The site on this TolB protein from Streptomyces posed a problem of mixed chemistry: nonpolar side chains on its strands lay among loops bearing hydrophobic, polar and charged groups, and a nanobody had to suit them all. All structures and effects here came from computational prediction, and real binding may differ.

Target sequence: MADIDGSPATRVTHTAGDDLHPTWSPDGKYLAFNRADASGHSRLIRMRLSTLAQTAITASGSHDWAPDWSHGNRIAFSRVDSSGYARLYLVRPDGTGPHRITAARLNDKNPSWSPDGTRLVFTRGGADDGDPEHLFLVRADGTGLTQLTKSDSHDLEADWRP

Starting nanobody: QVQLVESGGGLVQAGGSLRLSCAASGRISIIIVMGWFRQAPGKEREFVAVVIYIGGSIDYAHSVKGRFTISRDNAKNTVYLQMNSLKPEDTAVYYCAVLLIGPSGSLYLYWGQGTQVTVSS

Folding the sequences together gives this model.
């Protein structure tokens, strides 16, 4: 039963489950994250922490998630484009200059910037359910794609270690 | 579940002072921001004062700087707003807000019920 002494605080407002994968701006004043709509599609949102003011980074109509904000003030993220595959994209924090950096007919997820902001590590899954996932490395310009892990690994999460 | 309990509002003459309090309780995970916002009739909710917990920085709306002071008690997950030199323009419902990272890394933004502050001329 509800606690009596704390008179029912009947108005608790939150965005439960819709706002995921927060990433901080280099100066710590902003968060970026992805927000799902009622259809389950998501877009990237930027929030100023001092005001909680929110603005869209990416346009509606795409499915964007798992942003990672670099020290070089660029945001990497995953997008399902018209091919139906998840690809890695970059965008500036103000939403300008979105562009794709991977193009394989495979699913590229959860990018994470190197500390110096020049490269990304990410998880690449195959086109089919149950295909193995592997960690890959790529330069910010899309060159230098390198597989980092042996085959037969599943449920990988990208993270950087020196 | 997180609950926010605001207190300290009321009616005060212009030039007076009030102290608001907001305590967060329940399943408190990692707090990112806690602070105060207000909404006057017919206006949008606006920022007043916040503490950003990582780094401990404090920020104020221009309209209240020098008159209002936010402080916190981390052991109690509580923030306070000392409001001095109140003006009729400060009349609003004052809301406490907390932004936190919950289980699974999800963001949650909770708002209190609000407390009325009325400043008579």
């Amino acid at each position: 039963m509800a606690d009596i002494d704390g008179s029912p605080a009947t108005r608790v407002t939150h965005t439960a489950g819709d706002d995921l994968h927060p990433t901080w701006s280099p100066d710590g004043k902003y968060l970026a994250f992805n927000r799902a709509d009622a259809s389950g599609h998501s877009r990237l949102i930027r929030m100023r922490l001092s005001t909680l003011a929110q603005t869209a980074i990416t346009a509606s109509g795409s499915h964007d998630w798992a942003p990672d904000w670099s020290h070089g003030n660029r945001i990497a993220f995953s997008r399902v484009d018209s091919s139906g595959y998840a690809r890695l994209y970059l965008v500036r924090p103000d939403g300008t200059g979105p562009h794709r950096i991977t193009a394989a007919r495979l699913n590229d997820k959860n990018p994470s910037w190197s500390p110096d902001g020049t490269r990304l590590v990410f998880t690449r899954g195959g086109a089919d359910d149950g295909d193995p996932e592997h960690l890959f490395l790529v330069r910010a310009d899309g060159t230098g794609l390198t597989q980092l892990t042996k085959s037969d690994s599943h449920d990988l999460e990208a993270d950087w270690r020196p | 579940q997180v609950q926010l309990v605001e207190s300290g509002g009321g009616l005060v003459q212009a030039g007076g002072s009030l102290r608001l309090s907001c305590a967060a309780s329940g399943r408190i995970s990692i707090i990112i921001v806690m602070g105060w916002f207000r909404q006057a009739p017919g206006k949008e909710r606006e920022f007043v004062a916040v503490v950003i917990y990582i780094g401990g920085s404090i920020d104020y709306a221009h309209s209240v700087k020098g008159r209002f002071t936010i402080s916190r008690d981390n052991a109690k997950n509580t923030v306070y707003l000392q409001m001095n030199s109140l003006k009729p323009e400060d009349t609003a419902v004052y809301y406490c807000a907390v932004l936190l990272i919950g289980p699974s890394g999800s963001l949650y933004l909770y708002w209190g019920q609000g407390t009325q502050v009325t400043v008579s001329s």

Residues were numbered sequentially along each chain, not by an antibody scheme. Every substitution was made in the nanobody, on the parent sequence, meaning the best design up to that point.

The first mutant, I52R, replaced a CDR2 isoleucine that packed against target L49. It was computed to be highly unfavorable, and no reliable binding mode emerged. A positive charge was probably ill suited to a spot beside that leucine and near target K29.

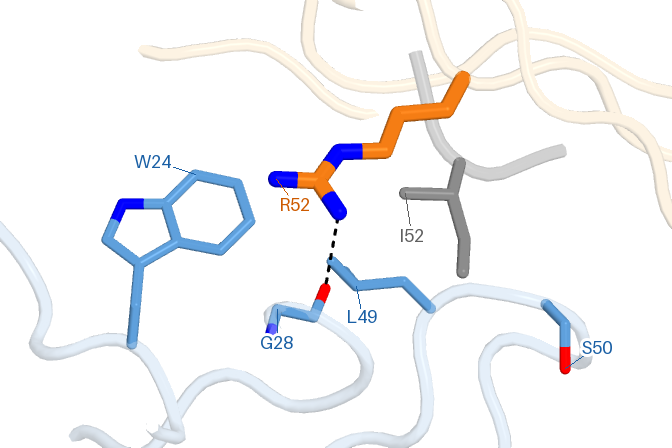
I52R, with the old side chain in gray, the new one in orange and target W24, G28, L49 and S50 in blue. Throughout, dashed lines are the polar contacts of just the one model drawn; the text goes by what most predictions agree on, which may be fewer bonds.

V50L and Y110H came together. V50 in CDR2 rested on target S50, while Y110 in CDR3 had no consistent partner. The modelled interaction got much weaker, with no dependable placement. Leucine may have been too bulky, but the two effects could not be separated.

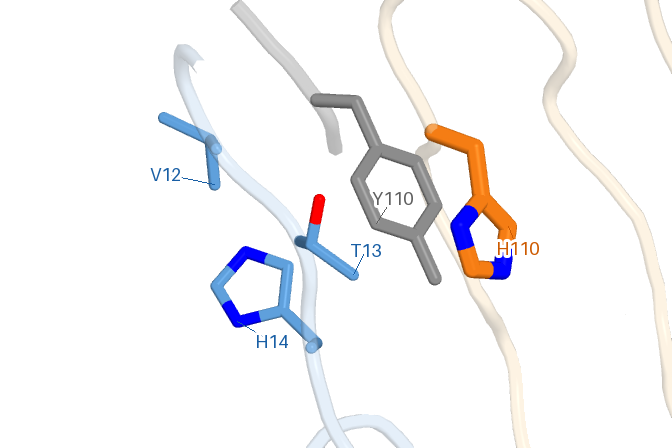
Y110H near target V12, T13 and H14.

I32M altered a CDR1 residue lying against target W24. This mutant was a far poorer predicted binder and could not be positioned reliably. Since methionine is also hydrophobic, the branched shape of isoleucine probably mattered.

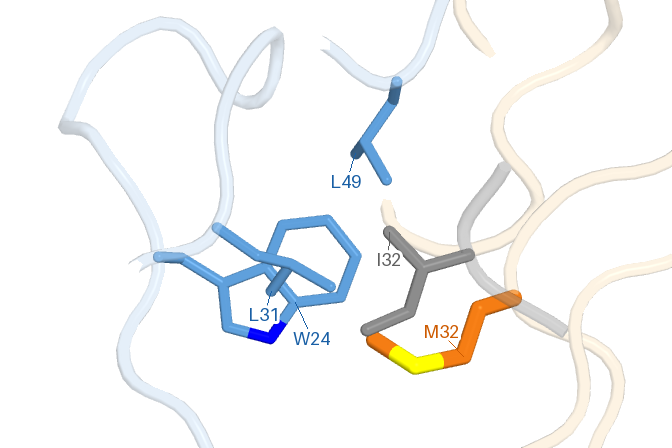
I32M with target W24, L31 and L49.

G55I and S57D changed two CDR2 residues that lacked lasting target contacts. The pair was predicted to stabilize the complex and entered the parent sequence. I55 lay against target G28, and D57 grazed target K29. Added nonpolar surface and an acid near the lysine could each have helped.

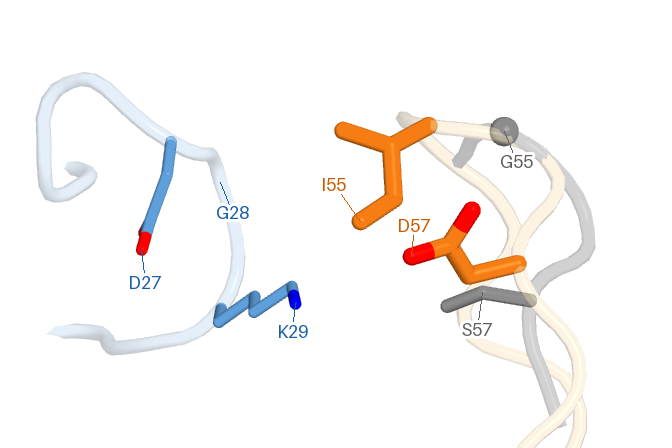
G55I and S57D beside target D27, G28 and K29.

In CDR3, S106N was combined with Y110K. S106 had brushed target G17, D19 and L20, and Y110 now lightly touched target T10 and R11. The mutant was expected to reduce affinity and was dropped. N106 packed against target L20 and K110 against target A9, contacts that did not explain the decline.

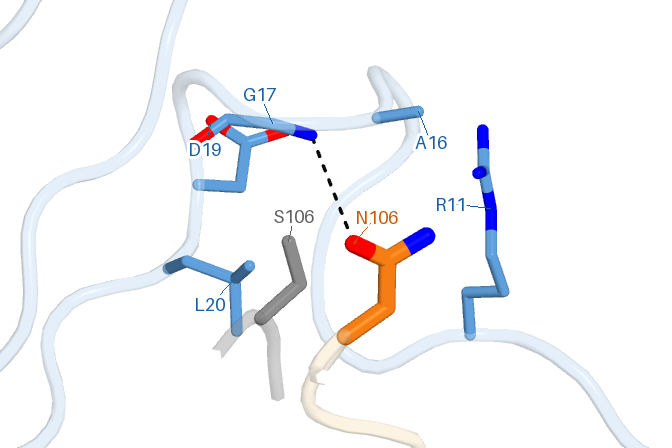
S106N with target R11, A16, G17, D19 and L20.

V33E replaced a CDR1 valine in contact with target L49. It was predicted to destabilize the complex severely, leaving no credible bound arrangement. Burying a carboxylate against leucine would likely cost hydration with nothing in return.

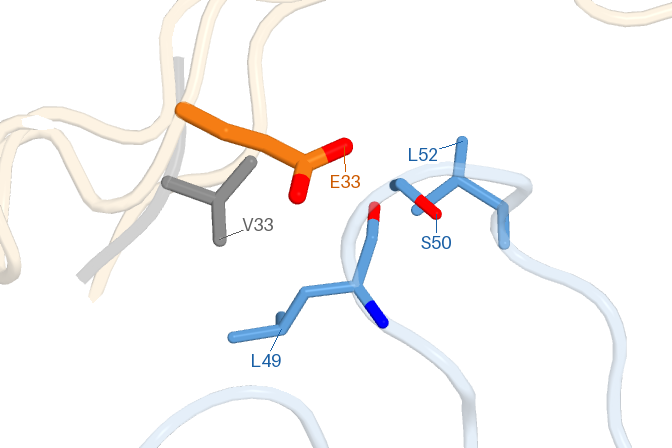
V33E near target L49, S50 and L52.

I54R changed a CDR2 residue that by then only skimmed target W24 and G28. The modelled interaction got stronger, and R54 was carried forward. The arginine packed on target W24, while binder I101 gained contact with target P22. Arginine's long chain and flat, cationic tip plausibly suited the tryptophan ring.

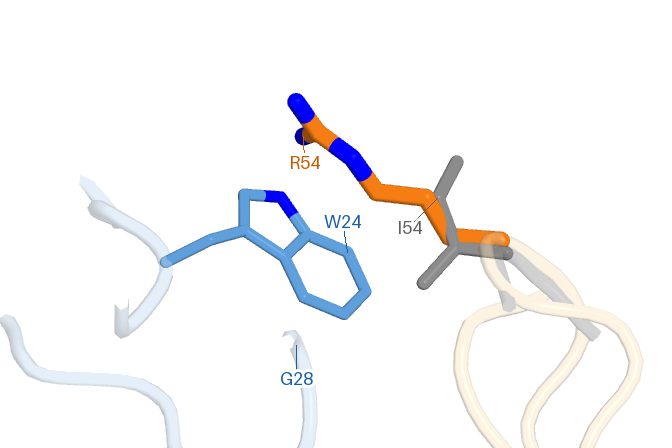
I54R beside target W24 and G28.

I52Y put an aromatic ring in place of the isoleucine touching target L49. It was computed to be favorable and joined the parent sequence. Y52 packed against both L49 and K29 of the target. Binder I55 also reached K29, and binder D57 and D59 formed salt bridges to it, with D59 leaving target S50. The ring may have held the lysine where both acids could meet it.

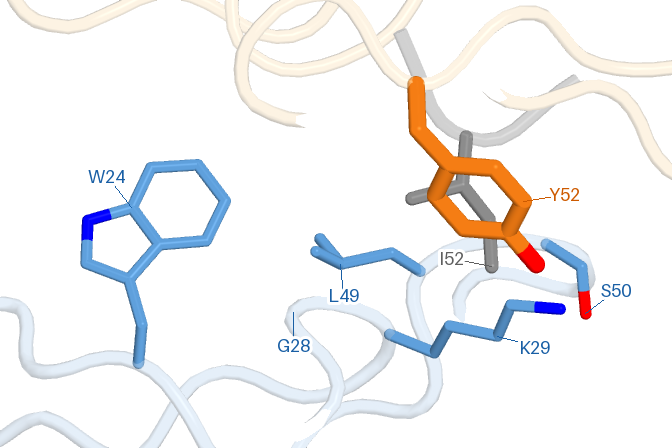
I52Y among target W24, G28, K29, L49 and S50.

I32S shortened a side chain that now contacted target W24, L31 and L49. It was expected to reduce affinity sharply. S32 kept only W24. Binder F37 and F47 lost target T51 and binder I55 lost target K29, although new contacts formed with target L20, W24 and D27. Serine was probably too small and polar to fill this hydrophobic spot.

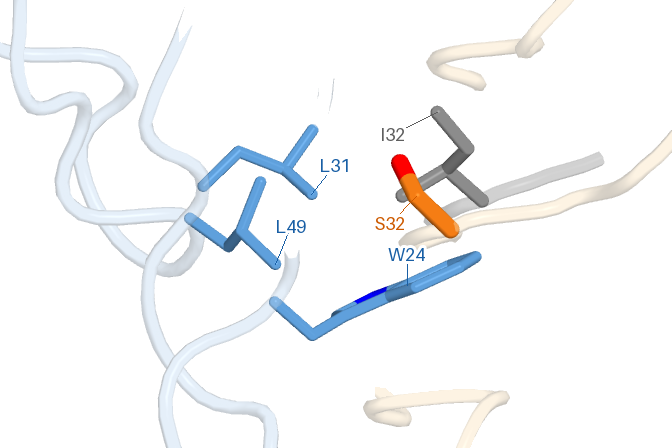
I32S with target W24, L31 and L49.

D59S altered one of the CDR2 acids salt-bridged to target K29. The result was a much poorer predicted binder. S59 hardly reached the lysine, suggesting that this charge pair mattered even with binder D57 still present.

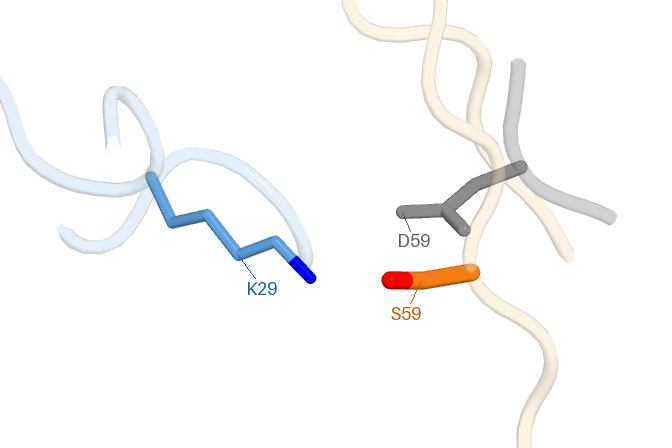
D59S and target K29.

V50K and Y52H changed the CDR2 residues that covered target S50 and target K29 and L49, respectively. Together they were computed to be strongly unfavorable, and the nanobody had no trustworthy placement. A lysine in a tight space or a smaller, more polar ring could have been responsible.

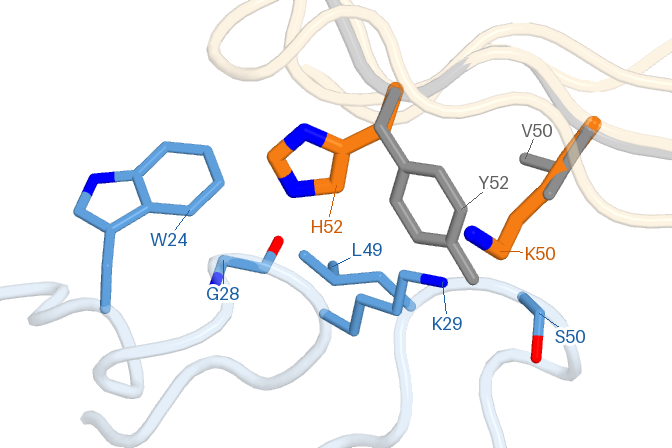
V50K and Y52H, overlaid on the parent's pose, with target W24, G28, K29, L49 and S50.

I55M was paired with D57N. I55 had lain against target G28 and K29, and D57 had formed a salt bridge with that lysine. The modelled interaction became far weaker. Neither new residue held a steady contact, so lost packing, lost charge or both were likely causes.

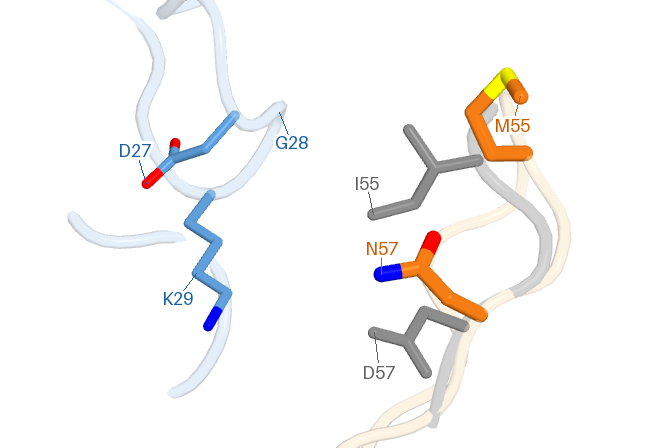
I55M and D57N near target D27, G28 and K29.

D57L, at the same salt-bridging aspartate, came with G105V, at a CDR3 glycine that grazed target D19 through P22. The pair was predicted to destabilize the complex greatly. L57 scarcely met target K29, and binder D59 also lost its bridge. V105 packed on target P22 and binder L109 on target V12, which apparently did not make up for the missing charge pairs, though valine may also have strained the loop.

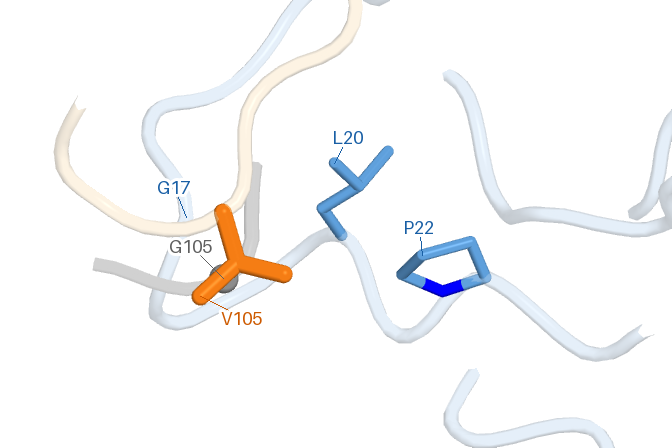
G105V with target G17, L20 and P22.

L107K replaced a CDR3 leucine that nestled among target V12, D19, P22, L31 and F33 and shared a backbone hydrogen bond with D19. A large drop in affinity was expected, and no convincing pose was found. This mostly nonpolar pocket probably could not accommodate a charge.

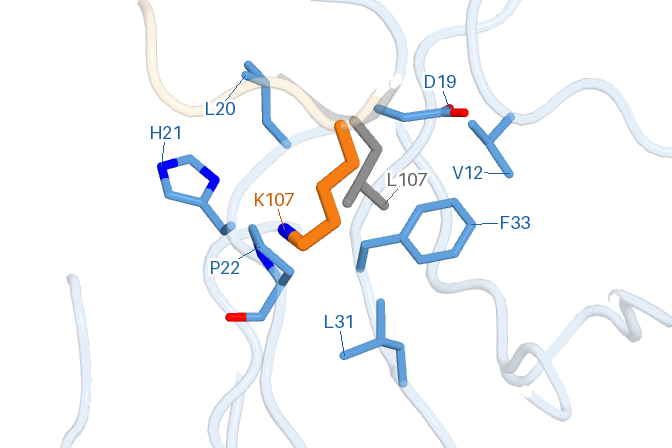
L107K, overlaid on the parent's pose, with target V12, D19, L20, H21, P22, L31 and F33.

L107Y placed a ring at that same pocket-filling position. It was a far poorer predicted binder than the parent sequence. The nanobody shifted: Y107 hydrogen-bonded with target V12 and T13 instead of D19 and packed on target T13, P22, W24 and L31, while binder I101 left P22. Tyrosine seemed too large to sit as leucine had.

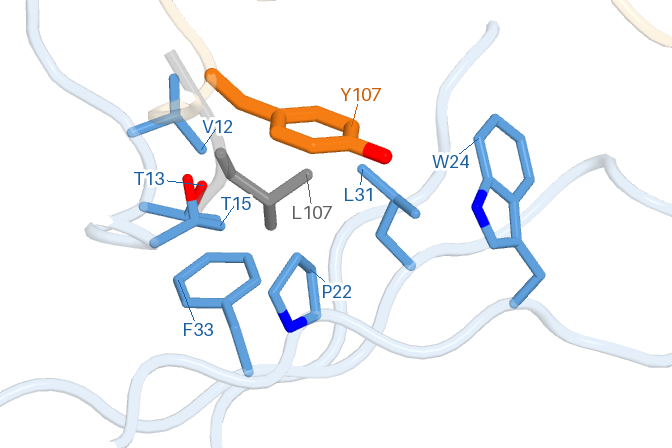
L107Y with target V12, T13, T15, P22, W24, L31 and F33.

Y52V and L107M changed the tyrosine on target K29 and L49 and the leucine in the CDR3-facing pocket. The combination was computed to be very unfavorable. V52 retained only L49, and M107 kept the leucine's contacts except for target V12. Binder I55 lost target K29, binder F37 and F47 lost target T51, and binder D59 returned to target S50. Poorer packing at either position could have contributed.

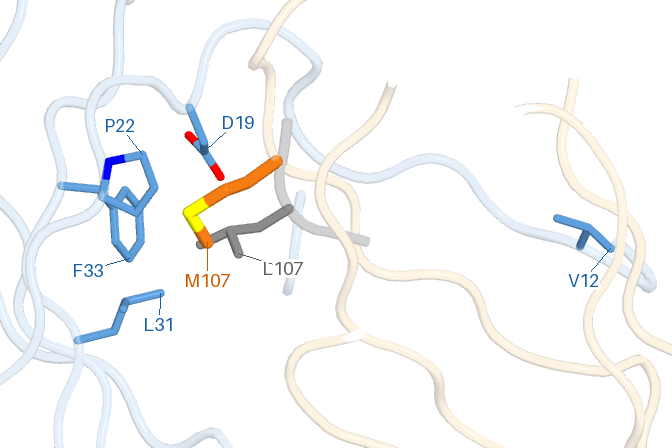
L107M with target V12, D19, P22, L31 and F33.

The best design overall carried I52Y, I54R, G55I and S57D, all in CDR2. It was a far better predicted binder than the starting nanobody, with a confidently modelled interface.

Final nanobody: QVQLVESGGGLVQAGGSLRLSCAASGRISIIIVMGWFRQAPGKEREFVAVVYYRIGDIDYAHSVKGRFTISRDNAKNTVYLQMNSLKPEDTAVYYCAVLLIGPSGSLYLYWGQGTQVTVSS

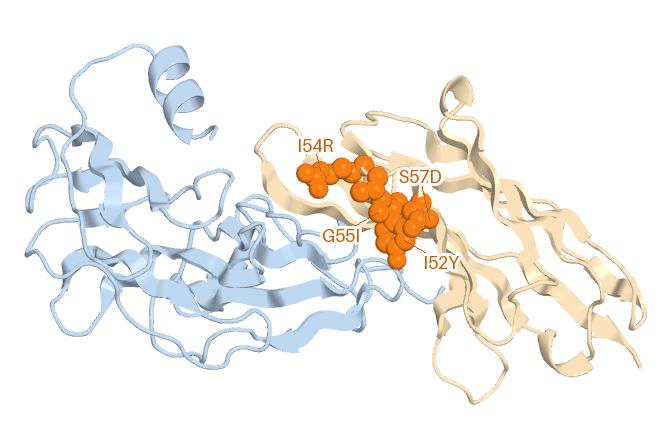
The final complex, with the target in pale blue, the binder in pale orange and side chains differing from the start as orange spheres.

For this target, the predictions favored a hydrophobic core with matched charges beside it. Binder L107 fitted the pocket around target P22, L31 and F33 and bonded to the backbone of target D19. The branched binder residues I32 and V33 covered target L49, with I32 also reaching target W24 and L31. Target K29 was best served by an aromatic ring at binder position 52, acids at 57 and 59 and isoleucine at 55, though 55 and 57 were never varied alone. Arginine at binder position 54 suited target W24. Binder V50, F37, F47, L109 and W111 covered target S50 through L52, but none was tested singly. The predictions argued against charges at binder positions 33, 52 and 107, a larger ring at 107, methionine or serine at 32, and removing the acids that faced target K29.